Side-chain substitutions in a nanobody against a PTS IIA component

The target is the glucitol/sorbitol-specific IIA component of the PTS system from Negativicutes.

Target sequence: MIIVKYRVAFTAIGDFALQLLQTRGSLIIFDKDVPYAYENMVLSHTKGDLKEDVAPGDTVLIAEREYTVARVGADANKNLRTHGHATLLFAESDDSEELRPGEILLTGARFPRIMVGDLLEIF

Starting nanobody, numbered sequentially rather than by an antibody scheme: QLQLVESGGGLVQAGGSLRLSCTASGSTFVMGWFRQGPGKEREFVAYIIVDYGAPMYADSVKGRFTISRDNAKNTLYLQMNSLKSEDTAVYYCAASRPRSAYFEVWGKGTRVTVSS

Backbone model:
């Protein structure tokens, strides 16, 4: 039986969040208490409960597109538990680029196409 | 490693104008200005998205300050008009790393003093 580690729904899309994704391959997620300076840069989501740590090899579904966790930054699990906060980096393969502590590297063929109400799930 | 160097601070009379500059040594996604006045916390002033020049301003400076960028010189500007004594602060240039939107890289700051 596969356990769902995390399941949240996107509630708001910052004006520049999808531009960051399209031009730089990065997506920043937060629950509701986004600092004012960053409101336009992030995707807001419902509060989640991370049942197990995110680990390499996990599956992430974003708006029904599948990604694999390649690497997990040192603070990513703590940040997910406290503020639903993570920086998701998208790549076609793990290219050994240095990972910042709050970042999670995902591999997959295409960027997700996200609308309000779409789910983010980790298992 | 991205570095930011500010210039253009100084003493100016209330109602006057001043232009700040910040030169970046590398690529970024967003650049902006923050300020810290005497006895106050550092506060957001303005930012611009590098790729297409979309600016955002704090309410306290809208209509008086204009942020812009010269892509060829990799230089960020803040044109400050109609200056008030409450604009007195150290102004910091800040930028994200290329795949981030967080203001993680900071200049040393440039002091602006608005005299009455």
């Amino acid at each position: 039986m596969i356990i769902v580690k995390y399941r949240v729904a996107f509630t708001a899309i910052g004006d520049f969040a999808l531009q960051l994704l399209q031009t730089r391959g990065s997506l920043i997620i937060f629950d509701k208490d986004v600092p004012y300076a960053y409101e336009n840069m992030v995707l807001s989501h419902t509060k989640g409960d991370l049942k197990e740590d995110v680990a390499p090899g996990d599956t992430v579904l974003i708006a029904e597109r599948e990604y694999t966790v390649a690497r997990v930054g040192a603070d990513a699990n703590k940040n997910l538990r406290t503020h639903g906060h993570a920086t998701l980096l998208f790549a076609e393969s793990d290219d050994s680029e240095e990972l910042r502590p709050g970042e999670i590297l995902l591999t997959g063929a295409r960027f997700p196409r996200i609308m309000v109400g779409d789910l983010l799930e980790i298992f | 490693q991205l570095q930011l160097v500010e210039s253009g601070g100084g003493l100016v009379q209330a109602g006057g104008s001043l232009r700040l500059s910040c030169t970046a040594s590398g690529s970024t996604f967003v650049m902006g200005w923050f300020r810290q006045g005497p006895g106050k916390e550092r506060e957001f002033v303005a930012y611009i998205i590098v790729d297409y020049g979309a600016p955002m301003y704090a309410d306290s400076v809208k209509g008086r300050f204009t942020i812009s960028r010269d892509n060829a010189k990799n230089t960020l500007y803040l044109q400050m008009n109609s200056l008030k004594s409450e604009d007195t602060a150290v102004y910091y240039c800040a930028a994200s790393r290329p795949r981030s939107a967080y203001f993680e890289v900071w200049g040393k700051g440039t002091r602006v003093t608005v005299s009455s």

All structures and outcomes here are computational predictions of the binding interface, not measurements.

1. The first step puts Y52V and R99L into the starting nanobody, and predicted binding is greatly reduced. In the baseline, binder Y52 rests against target F16 and Q19. Binder R99 forms a salt bridge with target E97, lies against L89 and hydrogen-bonds to R24, G25, S26 and F90 through backbone atoms. The variant cannot be placed reliably. Leucine lacks arginine's charge and side-chain hydrogen-bond donors, a plausible cause, although either substitution may contribute.

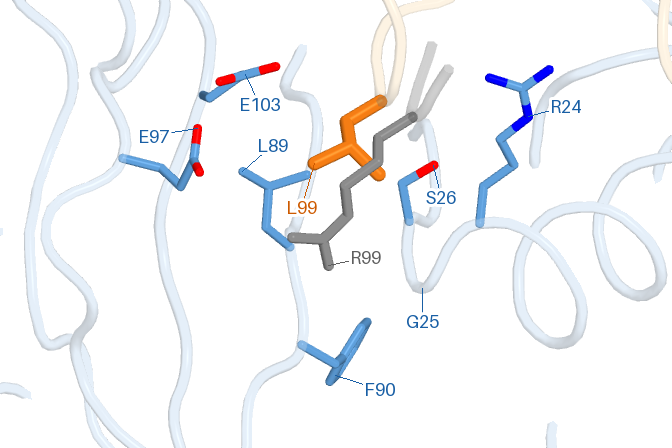
R99L near target R24, G25, S26, L89, F90 and E97, with the old side chain gray, the new one orange and target residues blue. These views use one predicted model apiece and draw its polar contacts as dashes; the discussion ignores those that don't recur across predictions.

2. Y52L alone is inferior by the score. Leucine replaces the ring beside target F16 and Q19, and no dependable binding geometry emerges. Hydrophobicity alone seems insufficient at this position.

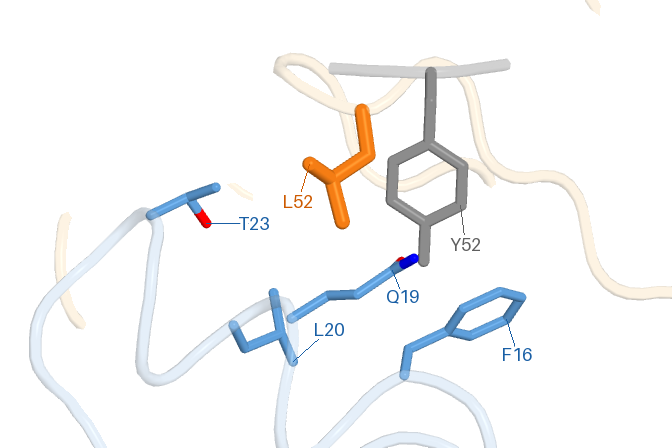
Y52L beside target F16, Q19, L20 and T23.

3. With F29Q and M56L, predicted binding is sharply reduced. Binder F29 sits against L20 and R24 on a target helix, whereas M56 only grazes target Y36 and N40. The variant's placement is uncertain, but polar glutamine may be a poor partner for the target's leucine.

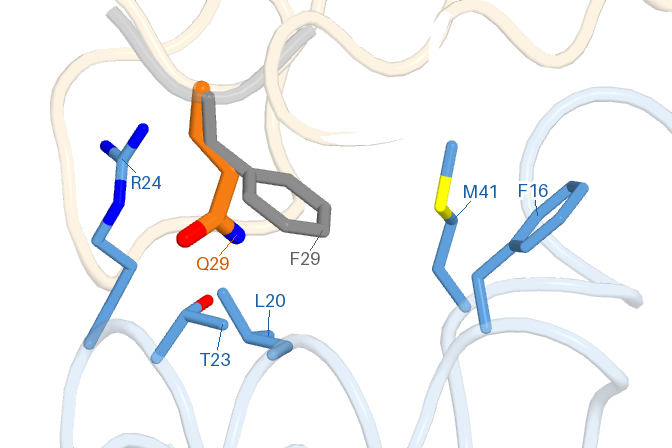
F29Q, overlaid on the baseline pose, with target F16, L20 and R24.

4. Combining F29Y and Y47T leaves predicted binding essentially unchanged. Binder Y29 keeps target L20 and trades R24 for M41. Binder Y47 touches target F16 and M41 and hydrogen-bonds to N40, while the shorter T47 merely brushes A37. Other contacts shift both ways: binder R99 gains a salt bridge with target E103, for example, and binder F103 loses its backbone hydrogen bond to target Y38. Gains may offset losses, and the baseline stays.

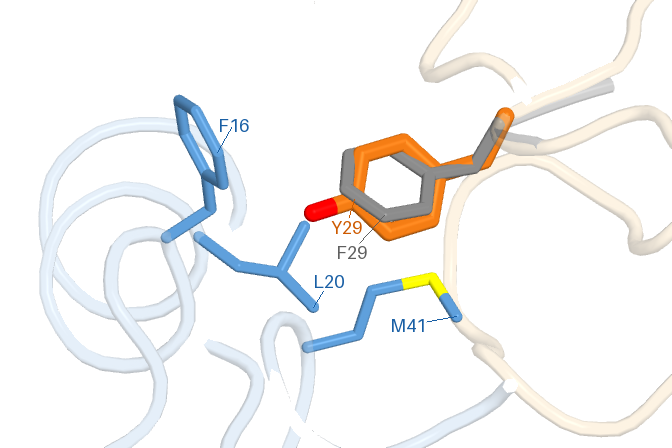
F29Y with target F16, L20 and M41, the old binder overlaid on the new pose.

5. P98Q with R99T is far inferior by the score. In the baseline, the backbone of binder P98 hydrogen-bonds to target R24, and binder R99 pairs with target E97. The variant has no trustworthy pose. As in step 1, losing the long, charged arginine is a likely cause, but it is not isolated.

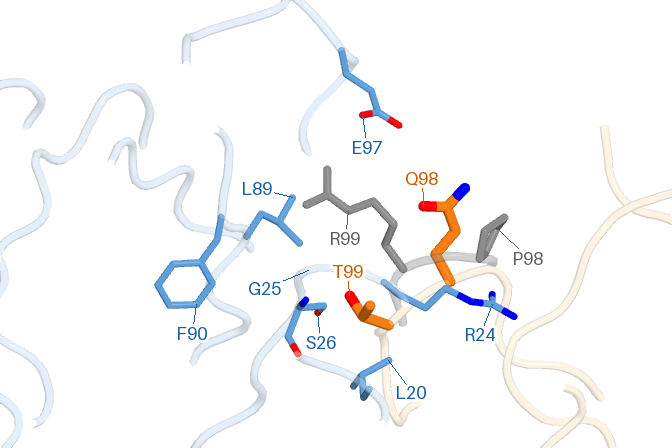
P98Q and R99T, overlaid on the baseline pose, near target R24, S26, L89 and E97.

6. R97Y and Y102L together greatly improve predicted binding. Binder R97 holds a positive charge close to target R100, whereas neutral Y97 lies against that arginine, probably relieving repulsion. Binder L102 keeps the tyrosine's contacts with target I28, F30, Y38 and H85, giving up a hydrogen bond to H85. Leucine appears to suit this largely hydrophobic patch. The gain belongs to the pair, and both enter the baseline.

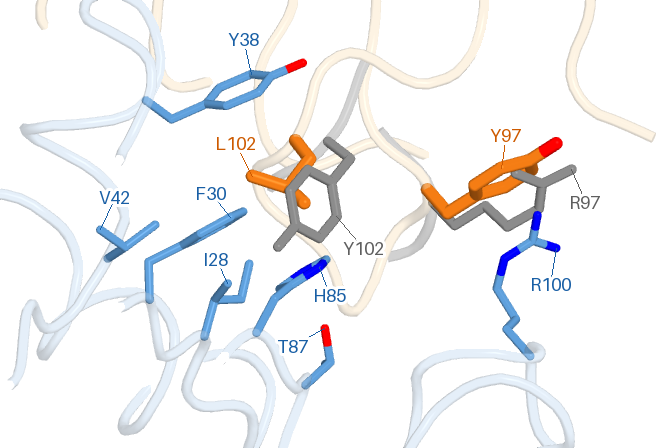
R97Y and Y102L with target R100, I28, F30, Y38 and H85.

7. L102E reduces predicted binding. The glutamate touches target Y38 and restores a hydrogen bond to H85, but loses I28 and F30. Nonpolar contact apparently matters more here than that bond, and burying a carboxylate is generally costly.

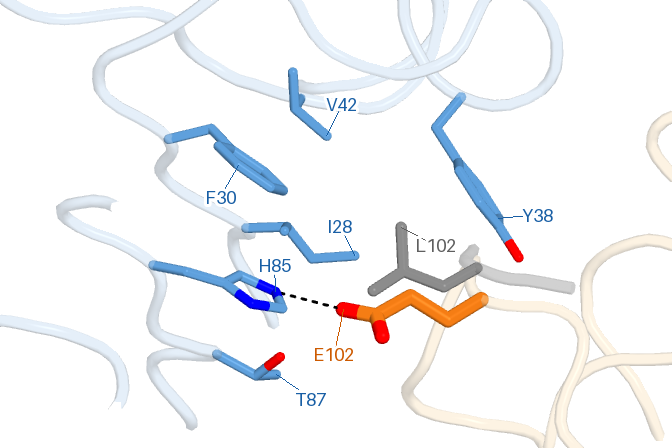
L102E among target I28, F30, Y38 and H85.

8. The step with F29N and F103E is much inferior by the score. Two binder rings are removed, one from target L20 and R24 and the other from target Y38, and the complex is no longer modelled with confidence. The polar replacements probably cover these surfaces poorly.

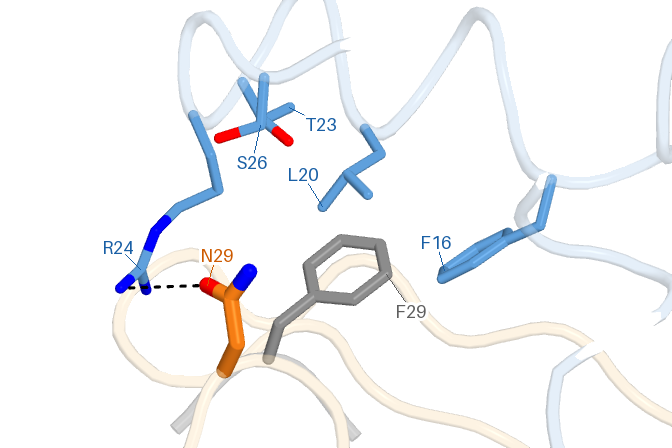
F29N near target F16, L20, T23 and R24.

9. Under Y47V and L102I, predicted binding is reduced. Binder V47 still reaches target M41 but cannot make the tyrosine's hydrogen bond to N40. Binder I102 retains target I28 and Y38 while losing F30 and H85, perhaps because it branches closer to the backbone than leucine does. Either loss could matter.

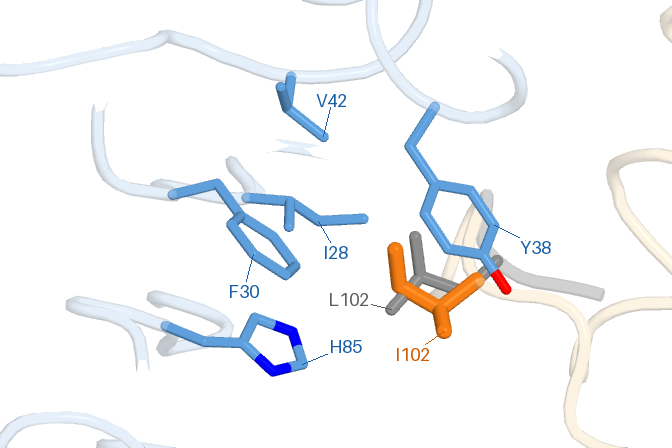
L102I among target I28, F30, Y38 and H85.

10. D51N plus Y52F strongly reduces predicted binding. Neutral N51 loses the aspartate's salt bridge with target R24, while binder F52 still meets target Q19. Binder T28 also loses its backbone hydrogen bond to target R24, and binder A54 parts from target F16. The contacts point toward the lost charge, although this step cannot separate the two substitutions.

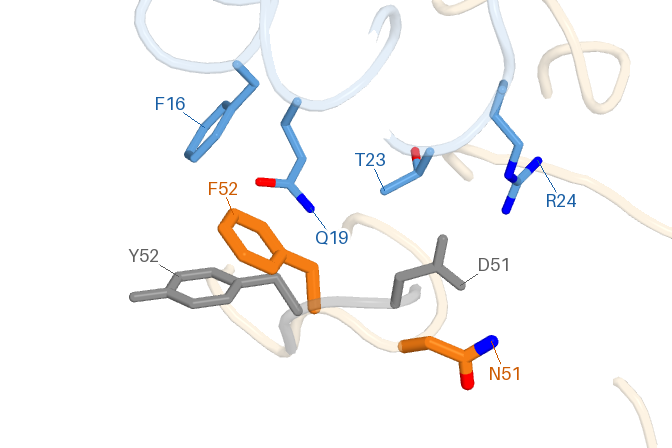
D51N and Y52F with target F16, Q19, T23 and R24.

11. F29V with A101F is far inferior by the score. Binder A101 touches only target M41, whereas F101 also reaches L20, R24, S26 and I28. However, the smaller V29 loses target L20, and binder P98 loses its backbone hydrogen bond to target R24. More contacts at one position need not improve a design, and the added ring may displace its own loop.

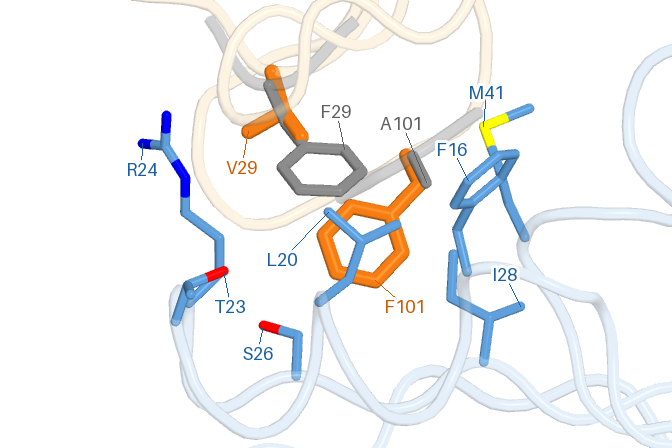
F29V and A101F near target L20, R24, S26, I28 and M41.

12. After A101K and L102G, predicted binding is greatly reduced, and the binder has no well-defined placement. Lysine brings a charge to the position facing target M41, and glycine removes the side chain covering target I28, F30, Y38 and H85. Both changes plausibly conflict with this nonpolar surface.

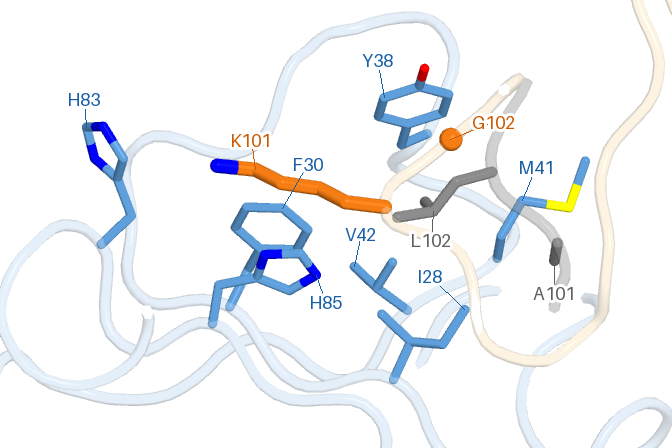
A101K and L102G, overlaid on the baseline pose, with target I28, F30, Y38, M41 and H85.

13. A54S and P98W improve predicted binding. Binder S54 touches target F16, as alanine does. Binder W98 preserves the backbone hydrogen bond to target R24 and now also lies against that residue. Aromatic rings often pair well with arginine, which may explain the gain, though serine could contribute. Both are carried forward.

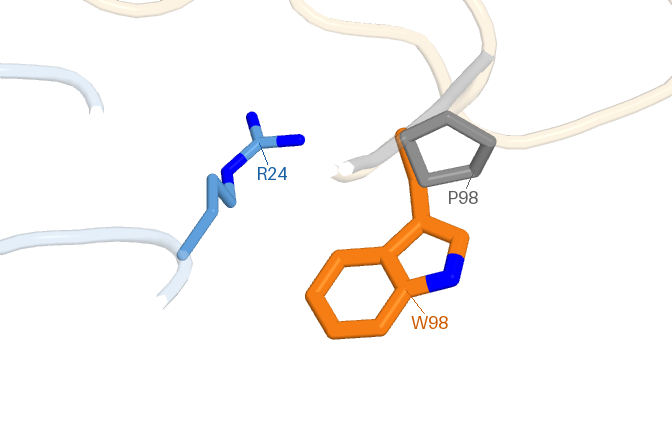
P98W beside target R24.

14. Y52D is superior by the score and joins the baseline. Binder Y52 rests against target Q19, which the aspartate hardly reaches, so the contacts do not explain the gain. Whatever goes against leucine in step 2, a ring is not required here in this background.

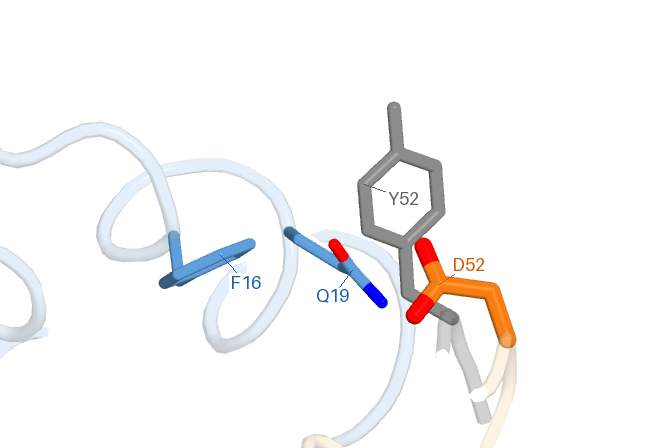
Y52D beside target F16 and Q19.

15. With Y47F and Y97Q, predicted binding is severely reduced. Phenylalanine lacks the hydroxyl available for hydrogen bonding to target N40. Glutamine replaces a tyrosine that by now both contacts and hydrogen-bonds to target R100. No reliable pose is found, and either change may be responsible.

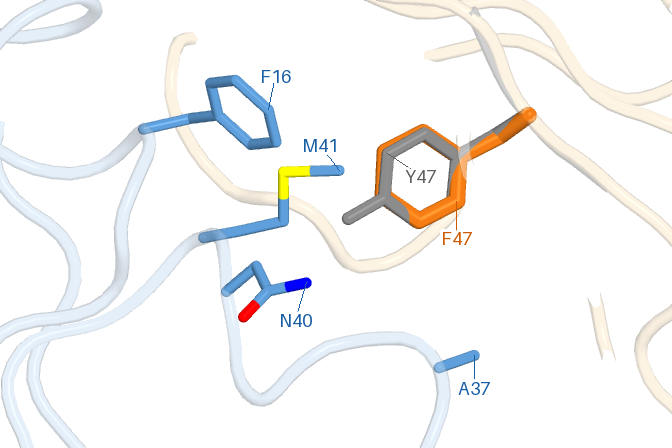
Y47F, overlaid on the baseline pose, with target F16, A37, N40 and M41.

16. F103L by itself is far inferior by the score. Binder F103 lies against target Y38 and makes a backbone hydrogen bond to it, but with leucine the binding geometry becomes uncertain. Since leucine offers the same backbone groups, the ring's size or flat shape is probably what matters.

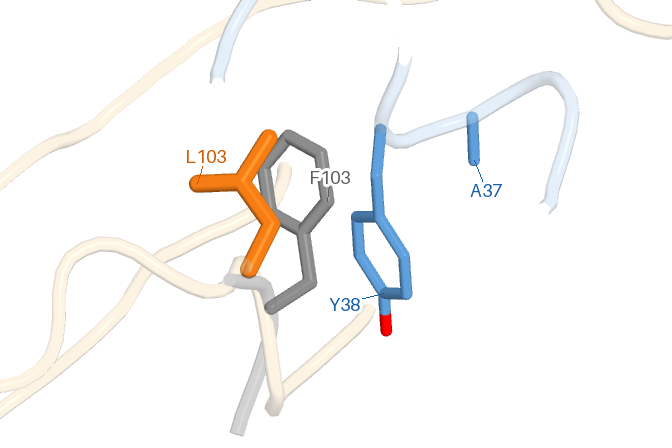
F103L beside target A37 and Y38.

17. Pairing D52R with Y97Q greatly reduces predicted binding and leaves the pose unresolved. The binder's charge near target Q19 is reversed, and the tyrosine facing target R100 is removed again. Y97Q is shared with step 15, which casts suspicion on it, but it is not tested alone.

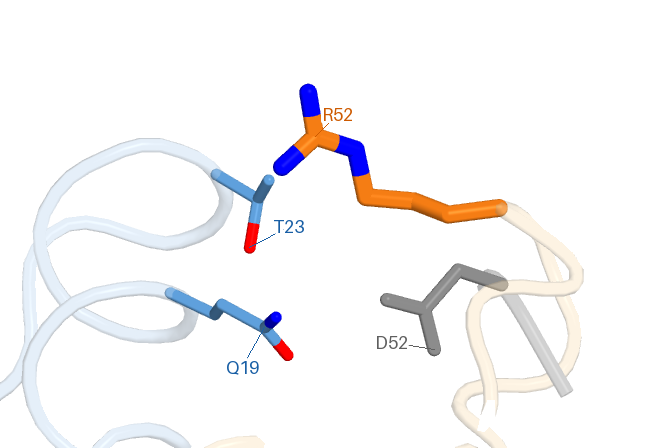
D52R near target Q19 and T23.

18. S100D with L102F is much inferior by the score. Binder S100 only skims target L20 and I28, and L102 contacts target I28 and Y38 in this baseline. Without a credible pose the explanation is tentative: aspartate puts a charge near nonpolar residues, and phenylalanine may fit less well than leucine.

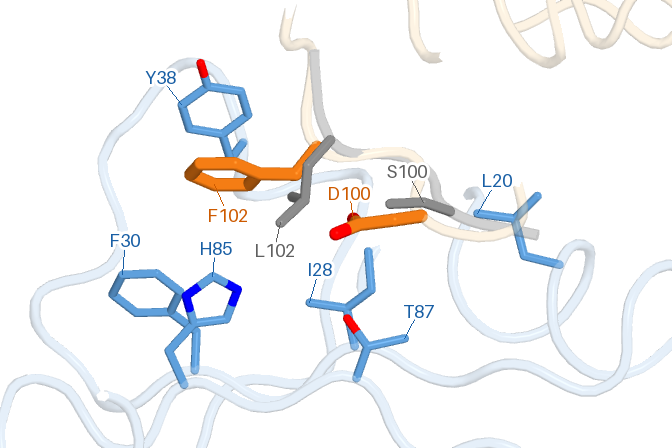
S100D and L102F with target L20, I28, F30, Y38 and H85.

The best design is the baseline set in step 14. It carries Y52D, A54S, R97Y, P98W and Y102L, is far superior to the start by the score, and has a confidently predicted interface.

Final sequence: QLQLVESGGGLVQAGGSLRLSCTASGSTFVMGWFRQGPGKEREFVAYIIVDDGSPMYADSVKGRFTISRDNAKNTLYLQMNSLKSEDTAVYYCAASYWRSALFEVWGKGTRVTVSS

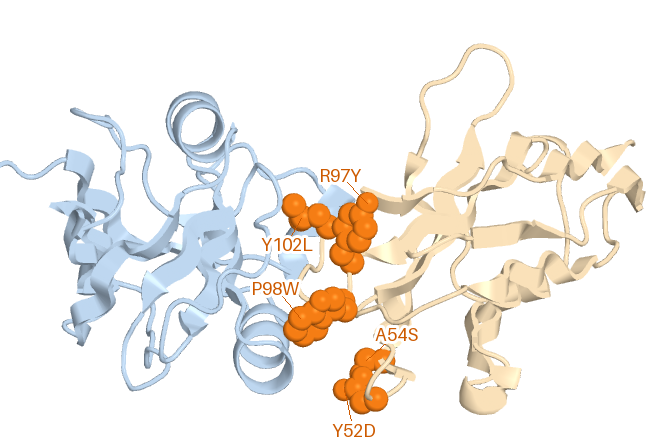
The whole final complex, with the target pale blue, the binder pale orange and side chains that differ from the start as orange spheres.

Against this target, the predictions favor nonpolar side chains of the appropriate shape around target I28, Y38 and M41: leucine at binder position 102, phenylalanine at 103 and, less certainly, a small residue at 101. They also favor an aromatic ring at binder position 29 against target L20, and tyrosine at 47 toward target N40, although threonine there is tolerated alongside F29Y.

Around the target's charges, the favored binder offers D51 and W98 to target R24, neutral Y97 to target R100, and R99 to target E97 and E103. These preferences rest on paired substitutions, whereas the preference for aspartate over tyrosine at binder position 52 is isolated but unexplained. The predictions argue against adding charge at binder positions 100 to 102, removing the rings at 29 or 103, giving up the salt bridges, and placing a positive side chain beside target R100.